Editing a minibinder against an ArpU family transcriptional regulator

The target was an ArpU family transcriptional regulator from Bacillaceae.

Target sequence: MQFSSDVENMFTQEEIEDILKDEQYFYIEHAEKNWLNRYFKIKAIANETKVPSIISSISDMPHGSSNFKKSKTEMFAIKTIQASEWLEILHSTIHSLSPIEQKLIELKYLRKRNDGSRYSDEVIYPQLFVGKTRYYEIKKEALEILGRHLYGVFAERGFS

Starting binder sequence: SEEDALLTDDEFAEKNVNKFIGFAADYIAFLVRKGKTPKQIGKFISLFLIRFIIELIEKLKARQ

Here is the predicted structure of the unmutated complex.
């Protein structure tokens, strides 16, 4: 996003560059911490078939509050629907990325090793047929695009 | 958006101001975690406030 020439007179070029860089990292952090890093937890909730002993794990999910006391069956159904809606938003946003950006996000964030750890970037960039420098450029751009879109949806829907 | 088309100009402006306030709060918290000084944070927020004002004016004009 660009600033007008009047704004440029109020700030040095270095200050503008620092501000824009920090804005980029704000959205990258939002995409990673509030969405991608929570993917497997939310996915497990969406696929859950168990009775309410798991309710406490759902408390970390972004959600608008309700004052009603609900049955355990009703609360379970609501959590599952909300987790599914969250996943639909995430997947829809990922699918709007360019093909290589989408593949990068899927390989890095939407899968894990048998021990639950993520694959390192060093394993991934050869699979995308790009060099290390180009890989990190693509990753940064993809995360920023995701962050900008997901933050907008987050602010409108009240996911917390 | 289609829901935005149903709003009055005052309601539309209020919605956008509330979104900016929410962003500013989140962004300040982020800048504090990054170790920015109060002077840096104030300068950063001032730039975004000016951008927000310009964009809101443009959006309000575009609704007419």
């Amino acid at each position: 996003m660009q600033f007008s020439s009047d704004v440029e007179n109020m700030f040095t070029q270095e200050e503008i560059e620092d501000i824009l860089k920090d804005e980029q990292y704000f959205y990258i952090e939002h995409a990673e911490k509030n969405w991608l890093n929570r993917y497997f937890k939310i996915k497990a909730i969406a696929n859950e078939t168990k009775v309410p002993s798991i309710i406490s794990s759902i408390s970390d999910m972004p959600h608008g509050s309700s004052n009603f006391k609900k049955s355990k069956t009703e609360m379970f159904a609501i959590k599952t629907i909300q987790a599914s809606e969250w996943l639909e938003i995430l997947h829809s946003t990922i699918h709007s990325l360019s093909p290589i950006e989408q593949k990068l996000i899927e390989l890095k964030y939407l899968r894990k090793r048998n021990d639950g750890s993520r694959y390192s970037d060093e394993v991934i960039y050869p699979q995308l047929f790009v060099g290390k420098t180009r890989y990190y450029e693509i990753k940064k751009e993809a995360l920023e695009i995701l962050g900008r879109h997901l933050y907008g949806v987050f602010a409108e829907r009240g996911f917390s | 958006s289609e829901e935005d088309a149903l709003l009055t100009d005052d309601e539309f402006a209020e919605k956008n101001v509330n979104k900016f306030i929410g962003f500013a709060a989140d962004y300040i918290a982020f800048l504090v975690r990054k170790g920015k000084t109060p002077k840096q944070i104030g300068k950063f927020i001032s730039l975004f406030l000016i951008r927000f004002i310009i964009e809101l004016i443009e959006k309000l004009k575009a609704r007419q």

Every structure and outcome described here was predicted by computer, and none was measured in an experiment.

The first round put asparagine in place of Lys19, in the binder's second helix. Next to the starting design, this variant was predicted to bind the target about equally well. The lysine had formed a salt bridge with the target's Glu156, whereas the shorter, neutral asparagine only grazed the target's Ala155. That bridge apparently contributed little, and the starting design remained the best design so far.

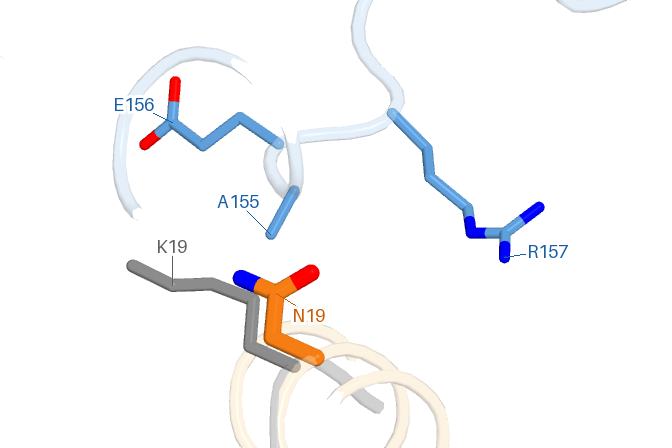
Asparagine (orange) in place of the binder's Lys19 (gray), with the target's Ala155, Glu156 and Arg157 in blue. The close-ups each come from a single predicted structure, whose polar contacts are dashed; the text counts only contacts that most of the models share.

For methionine in place of Arg51, in the binder's third helix, predicted binding was steady. Methionine still lay against the target's Phe3 but could not keep the arginine's salt bridge to the target's Glu23, and the binder's Leu47 lost touch with Phe3. The positive charge seemed dispensable, but with nothing gained, the edit was not kept.

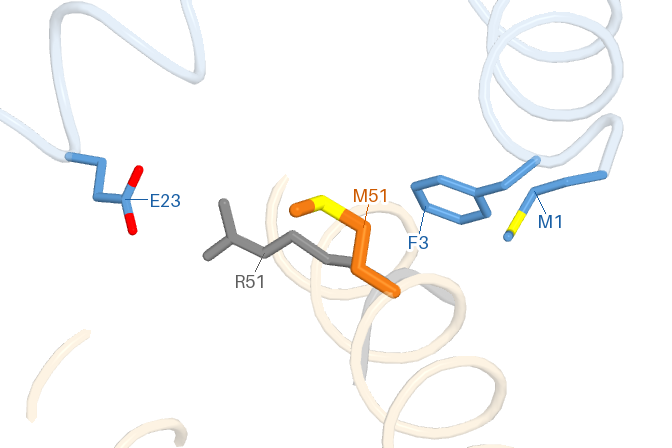
Methionine in place of the binder's Arg51, with the target's Met1, Phe3 and Glu23.

Following the introduction of aspartate in place of Glu55, also in the binder's third helix, the modelled complex showed essentially unchanged binding. Neither side chain made lasting contact with the target, so shortening the acid probably had little to disturb. Glu55 stayed.

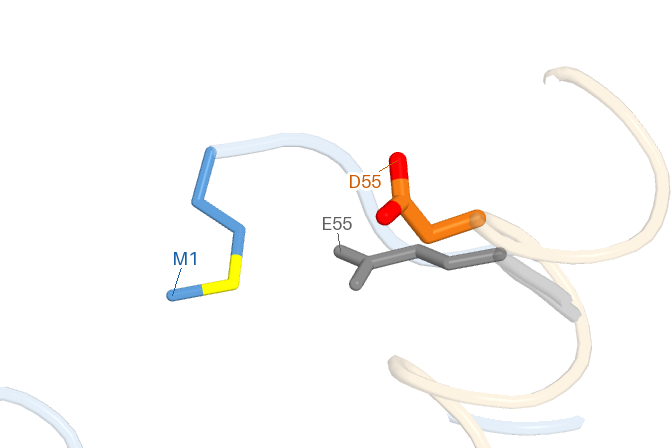
Aspartate in place of the binder's Glu55, with the target's Met1.

With glutamine in place of Glu55, the binder's predicted association with the target seemed to hold. This edit removed the charge while preserving the length, and glutamine likewise found no regular partner on the target. It too was set aside.

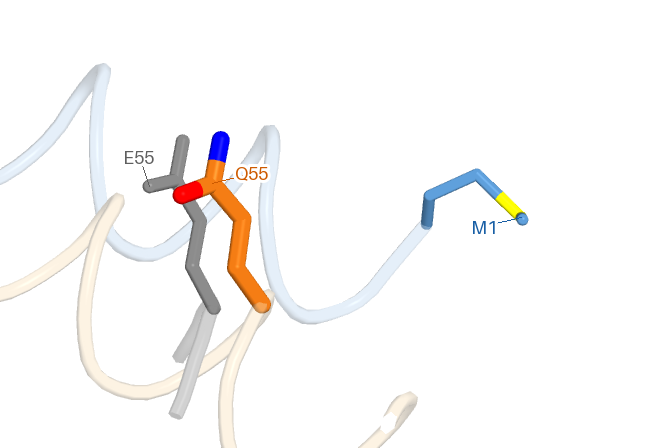
Glutamine in place of the binder's Glu55, with the target's Met1.

Alanine in place of Lys19 left the binder's computed hold on the target much as it was. Alanine gave up the salt bridge to the target's Glu156 without forming a stable contact of its own, while elsewhere the binder's Lys34 paired with the target's Asp22. The exchange brought no clear benefit, and Lys19 was retained.

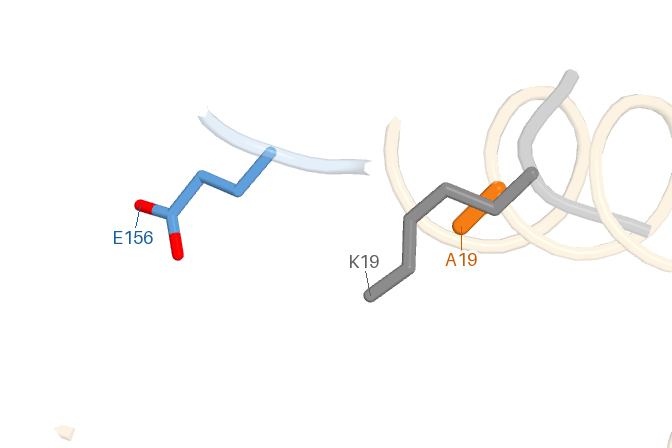
Alanine in place of the binder's Lys19, with the target's Glu156.

The next round combined leucine in place of Phe30 and tyrosine in place of Arg33, both in the binder's second helix, with methionine in place of Leu47 in its third. Next to the best design so far, this variant was predicted to bind far worse.

Beforehand, Phe30 had rested against the target's Tyr25, Phe26 and Glu29. Arg33 had formed a salt bridge with that same glutamate, though close to the like charge of the target's Lys33, and Leu47 had nestled among the target's Phe3, Val7, Phe11 and Ile19. The variant could not be placed reliably on the target, so its contacts were unknown. Disturbing both helices at once may have been too much, but no single edit could be blamed, and all three were dropped.

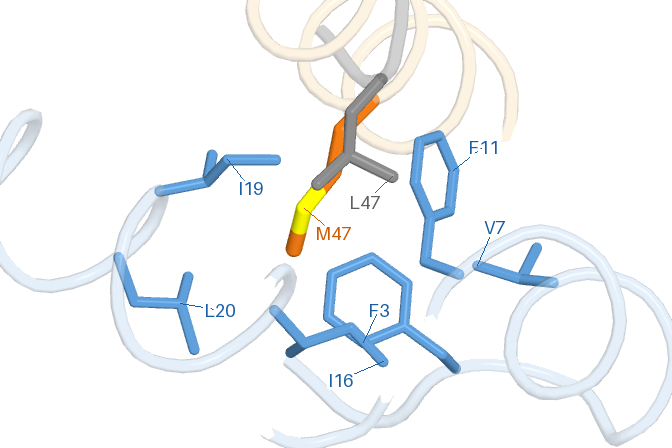
Methionine in place of the binder's Leu47, with target residues including Phe3, Val7, Phe11 and Ile19.

For isoleucine in place of the binder's Leu47, computed binding stayed about level. Isoleucine preserved the contacts with the target's Phe3, Phe11 and Ile19 but lost the one with Val7. This nonpolar patch appeared to tolerate a differently branched side chain of the same size without rewarding it, and the edit was not adopted.

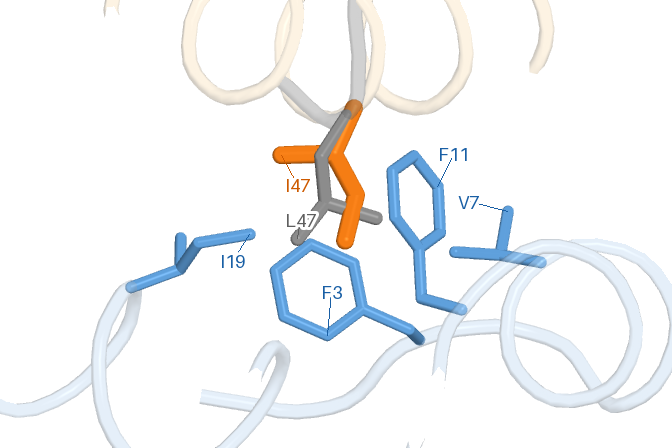
Isoleucine in place of the binder's Leu47, with the target's Phe3, Val7, Phe11 and Ile19.

After serine was put in place of the binder's Lys19, the complex showed little change in predicted binding. The small polar side chain made no persistent contact to replace the bridge to the target's Glu156. As with asparagine and alanine, the loss seemed harmless, perhaps because water competes well for such charged groups. The lysine stayed.

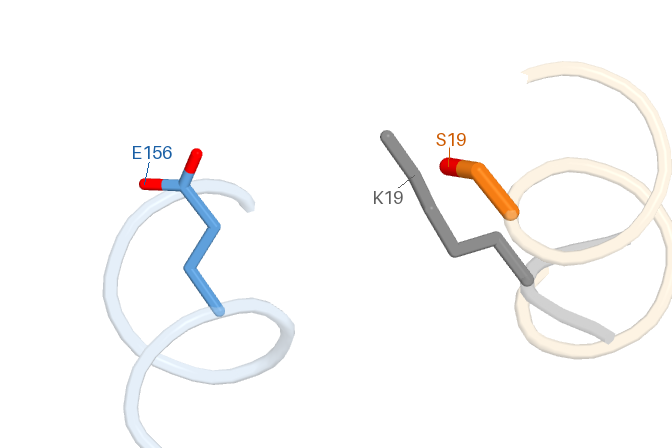
Serine in place of the binder's Lys19, with the target's Glu156.

With glutamine in place of Ile54, in the binder's third helix, the modelled association seemed about the same. Isoleucine had only brushed the target's Ser4 and Val7, and glutamine made a hydrogen bond to that serine. A new hydrogen bond often just repays the cost of shedding water, which may have been the case here. The edit was not kept.

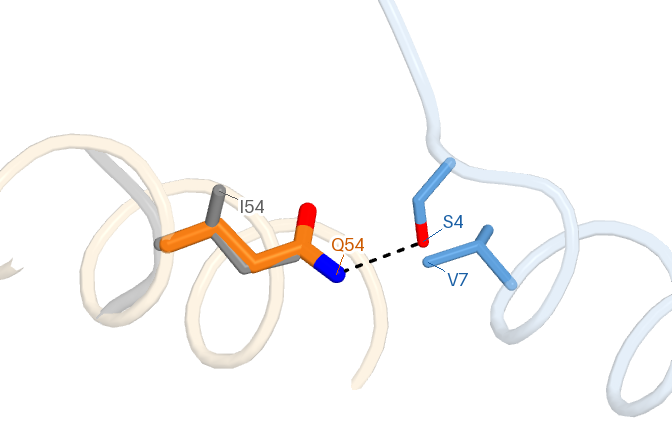
Glutamine in place of the binder's Ile54, with the target's Ser4 and Val7.

Phenylalanine in place of Arg51 left the binder's predicted hold roughly where it had been. The ring made only glancing contact with the target's Val7, giving up both the packing against the target's Phe3 and the salt bridge to its Glu23. Together with the methionine result, this suggested that the position bore little load. Arg51 remained.

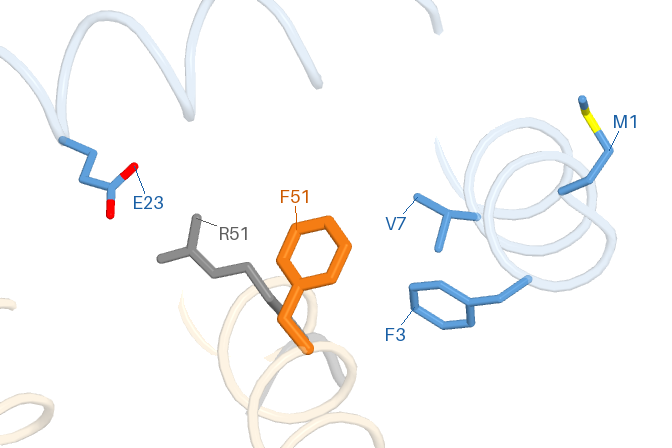
Phenylalanine in place of the binder's Arg51, with the target's Phe3, Val7 and Glu23.

Tyrosine in place of the binder's Ile54 came next. Compared with the best design so far, still the starting sequence, this variant was predicted to bind better. Where isoleucine had hardly reached the target, tyrosine packed against the target's Phe3 and hydrogen-bonded to its Asp6. Phe3 also exchanged contact with the binder's Leu47 for contact with the binder's Ile50. Fuller packing around that aromatic ring, the hydrogen bond, or both could have explained the gain. Tyr54 was carried forward.

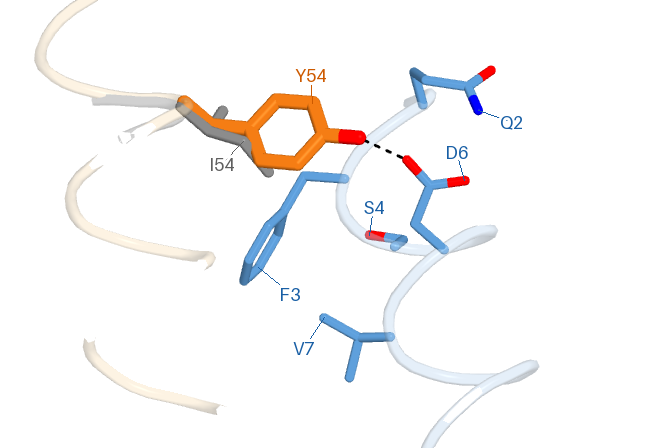
Tyrosine in place of the binder's Ile54, with the target's Phe3, Ser4, Asp6 and Val7.

For tyrosine in place of Leu47 in this updated binder, predicted binding was higher. Leucine had been touching the target's Val7, Phe11 and Ile19, and tyrosine kept these while extending to the target's Phe3 and Leu20. The larger ring probably filled the hydrophobic patch more completely than leucine or isoleucine could. Tyr47 joined Tyr54 in the best design so far.

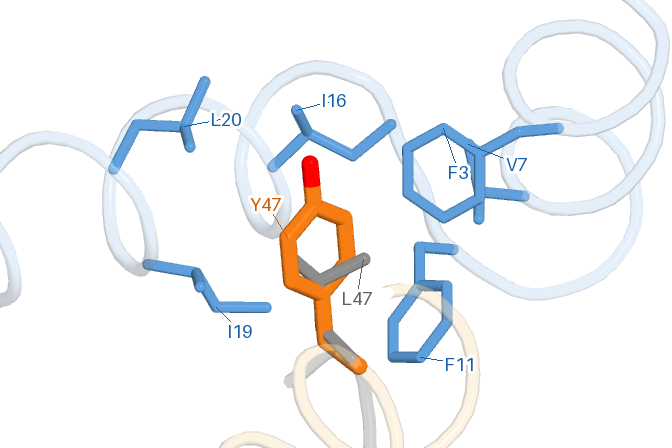
Tyrosine in place of the binder's Leu47, with the target's Phe3, Val7, Phe11, Ile19 and Leu20.

Following an edit that put methionine in place of Tyr27, in the binder's second helix, the modelled complex showed improved binding. Both side chains lay against the target's Phe26, so the direct contact did not explain the difference. Nearby, the target's Asp22 gained the binder's Leu31 as a partner and lost its Phe30. The binder's Phe44 traded the target's Asp18 for Glu23, and the binder's Lys43 left the target's Phe11. The slimmer, flexible methionine may have let the helices settle together more comfortably. Met27 was kept.

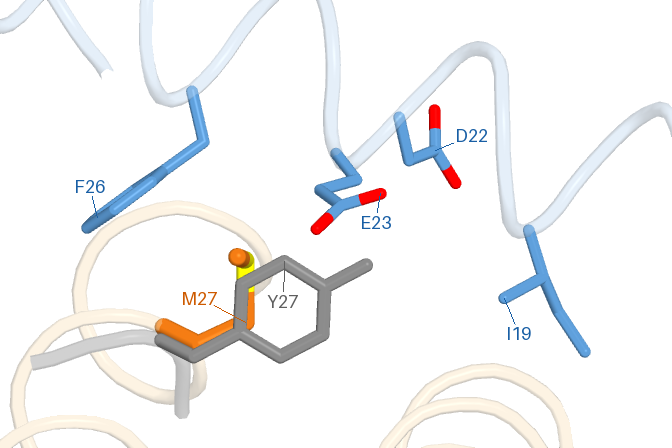
Methionine in place of the binder's Tyr27, with the target's Ile19, Asp22, Glu23 and Phe26.

With valine in place of Tyr54, the binder's computed association seemed to hold. Tyrosine had by now been lying against the target's Gln2, Phe3 and Asp6, with its hydrogen bond to Asp6. Valine retained only Phe3, and the bridge between the binder's Arg51 and the target's Glu23 also lapsed. Reaching Phe3, which isoleucine and glutamine had not done in the earlier design, therefore seemed more important than the hydrogen bond. Tyr54 stayed.

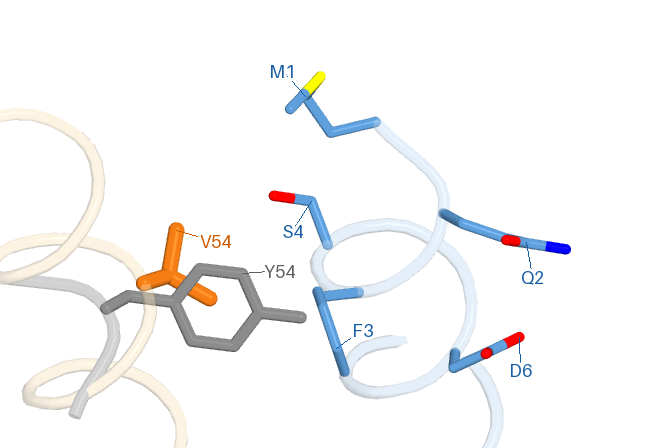
Valine in place of the binder's Tyr54, with the target's Gln2, Phe3 and Asp6.

Glutamate in place of Phe30 left the binder's predicted hold looser than that of the best design so far. The ring had covered the target's Tyr25, Phe26 and Glu29, whereas glutamate packed only against Phe26 and brought its negative charge near Glu29. Lost packing and charge repulsion were both plausible causes. The edit was discarded.

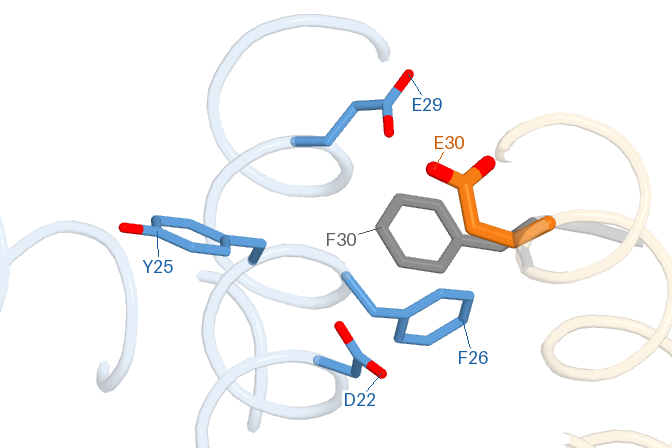
Glutamate in place of the binder's Phe30, with the target's Tyr25, Phe26 and Glu29.

Lysine in place of Phe48, in the binder's third helix, gave a variant expected to bind about as well as the best design so far. Phenylalanine had leaned on the target's Ile19 and Glu23. Lysine let go of Ile19 but stayed against Glu23 and formed a salt bridge with it, as the binder's Arg51 lost its own. The binder's Tyr47 also lost the target's Leu20, while the binder's Met27 and Lys43 gained the target's Glu23 and Phe11, respectively. These changes may have cancelled out, and Phe48 was retained.

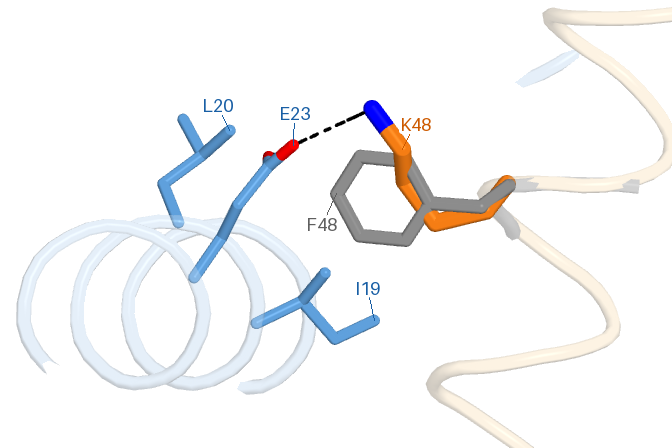
Lysine in place of the binder's Phe48, with the target's Ile19, Leu20 and Glu23.

For glutamate in place of Lys43, in the binder's third helix, modelled binding was steady. Lysine had lain along the target's Glu15 and formed a salt bridge with it, and the edit left two negative charges close together instead. That even a reversal was tolerated suggested a weak pairing, possibly screened by water. The edit was not taken forward.

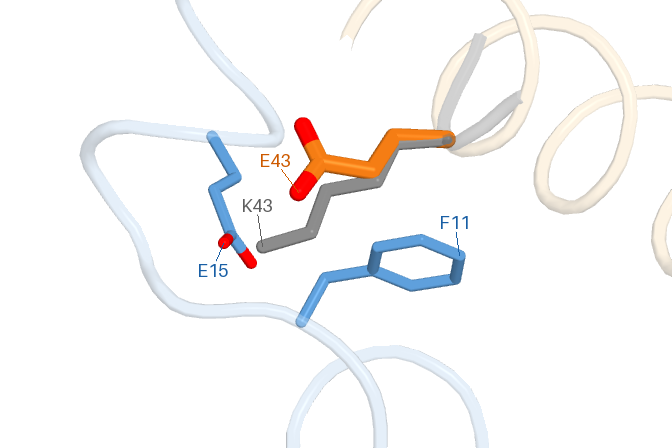
Glutamate in place of the binder's Lys43, with the target's Phe11 and Glu15.

After arginine was put in place of the binder's Lys43, the complex again showed about the same predicted binding. Arginine preserved the packing and salt bridge with the target's Glu15 and also reached its Phe11 and Ile19. The added contacts brought no evident advantage, consistent with an undemanding position, and Lys43 stayed.

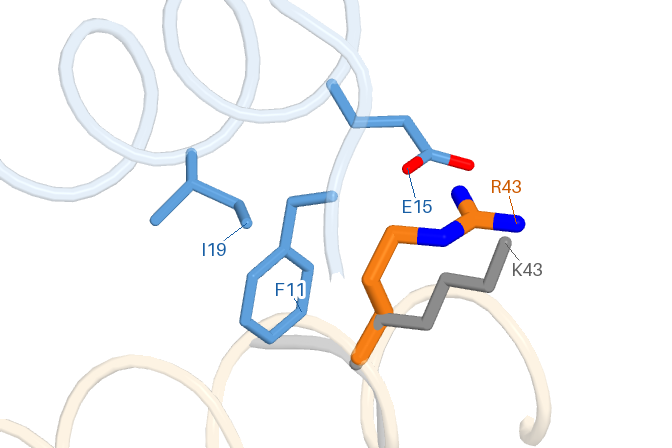
Arginine in place of the binder's Lys43, with the target's Phe11, Glu15 and Ile19.

Another round combined arginine in place of Lys36, in the loop between the binder's second and third helices, with glutamate in place of Gln40 and methionine in place of Phe44, both in the third helix. With these edits, the predicted association seemed to improve.

Arg36 maintained the lysine's salt bridge to the target's Asp22, and binder position 40 had no lasting contact before or after. Phe44 had touched the target's Ile19, Asp22 and Glu23, whereas Met44 touched only Ile19. Meanwhile, the binder's Lys34 gained packing and a salt bridge with Asp22, and the binder's Met27 reached Glu23. Removing a bulky ring beside these acids may have made room for a charged partner, but no edit was tested alone, so none could take the credit. All three were kept.

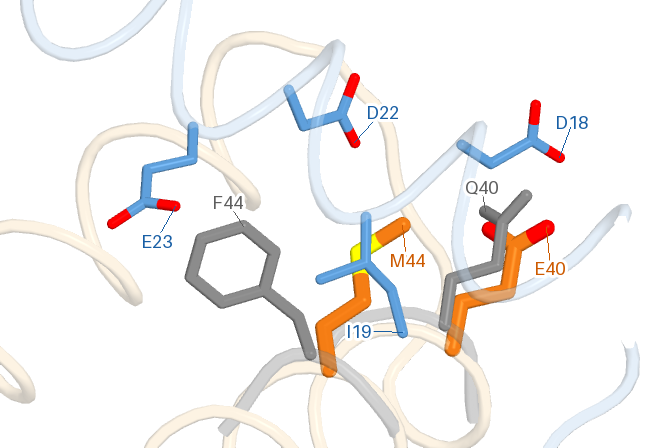
Methionine in place of the binder's Phe44 and glutamate in place of its Gln40, with the target's Asp18, Ile19, Asp22 and Glu23.

That variant was the best overall and was predicted to bind far better than the start, with a confidently modelled interface. It differed from the starting binder by Met27, Arg36, Glu40, Met44, Tyr47 and Tyr54.

Final binder sequence: SEEDALLTDDEFAEKNVNKFIGFAADMIAFLVRKGRTPKEIGKMISYFLIRFIYELIEKLKARQ

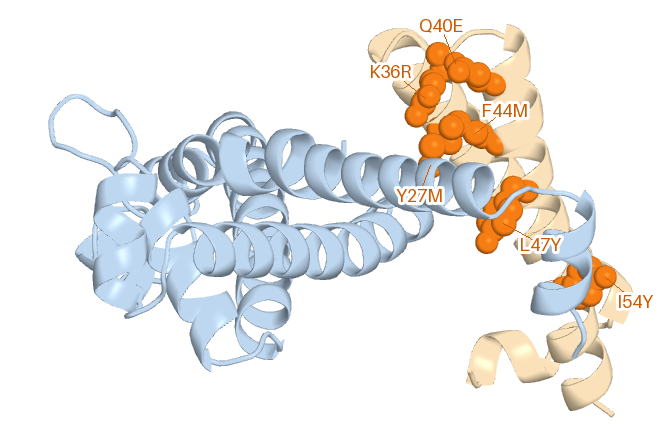
The whole final complex, with the target in pale blue, the binder in pale orange and the side chains that differ from the start as orange spheres.

Against this target, the predictions favored well-fitted hydrophobic packing from two binder helices. On the third helix, they favored a large aromatic side chain at position 47, filling the patch around the target's Phe3, Val7, Phe11, Ile19 and Leu20, and a side chain at position 54 that reached Phe3, as tyrosine and valine did. On the second helix, they preferred flexible methionine to tyrosine at position 27 and favored keeping phenylalanine at position 30, against the target's Tyr25 and Phe26. The binder's Phe23 and Asp26 also met the target's Phe26 and Tyr151 but were never varied. Arg36, Glu40 and Met44 were favored as a set, which left methionine on the target's Ile19 and the binder's positive Lys34 and Arg36 beside the target's Asp22.

The predictions were largely indifferent to the salt bridges from binder positions 19, 43 and 51 and to the edits at position 55, and they accepted either phenylalanine or lysine at position 48. They argued against an acid at binder position 30, beside the target's Glu29, and most strongly against combining Leu30, Tyr33 and Met47 in the binder.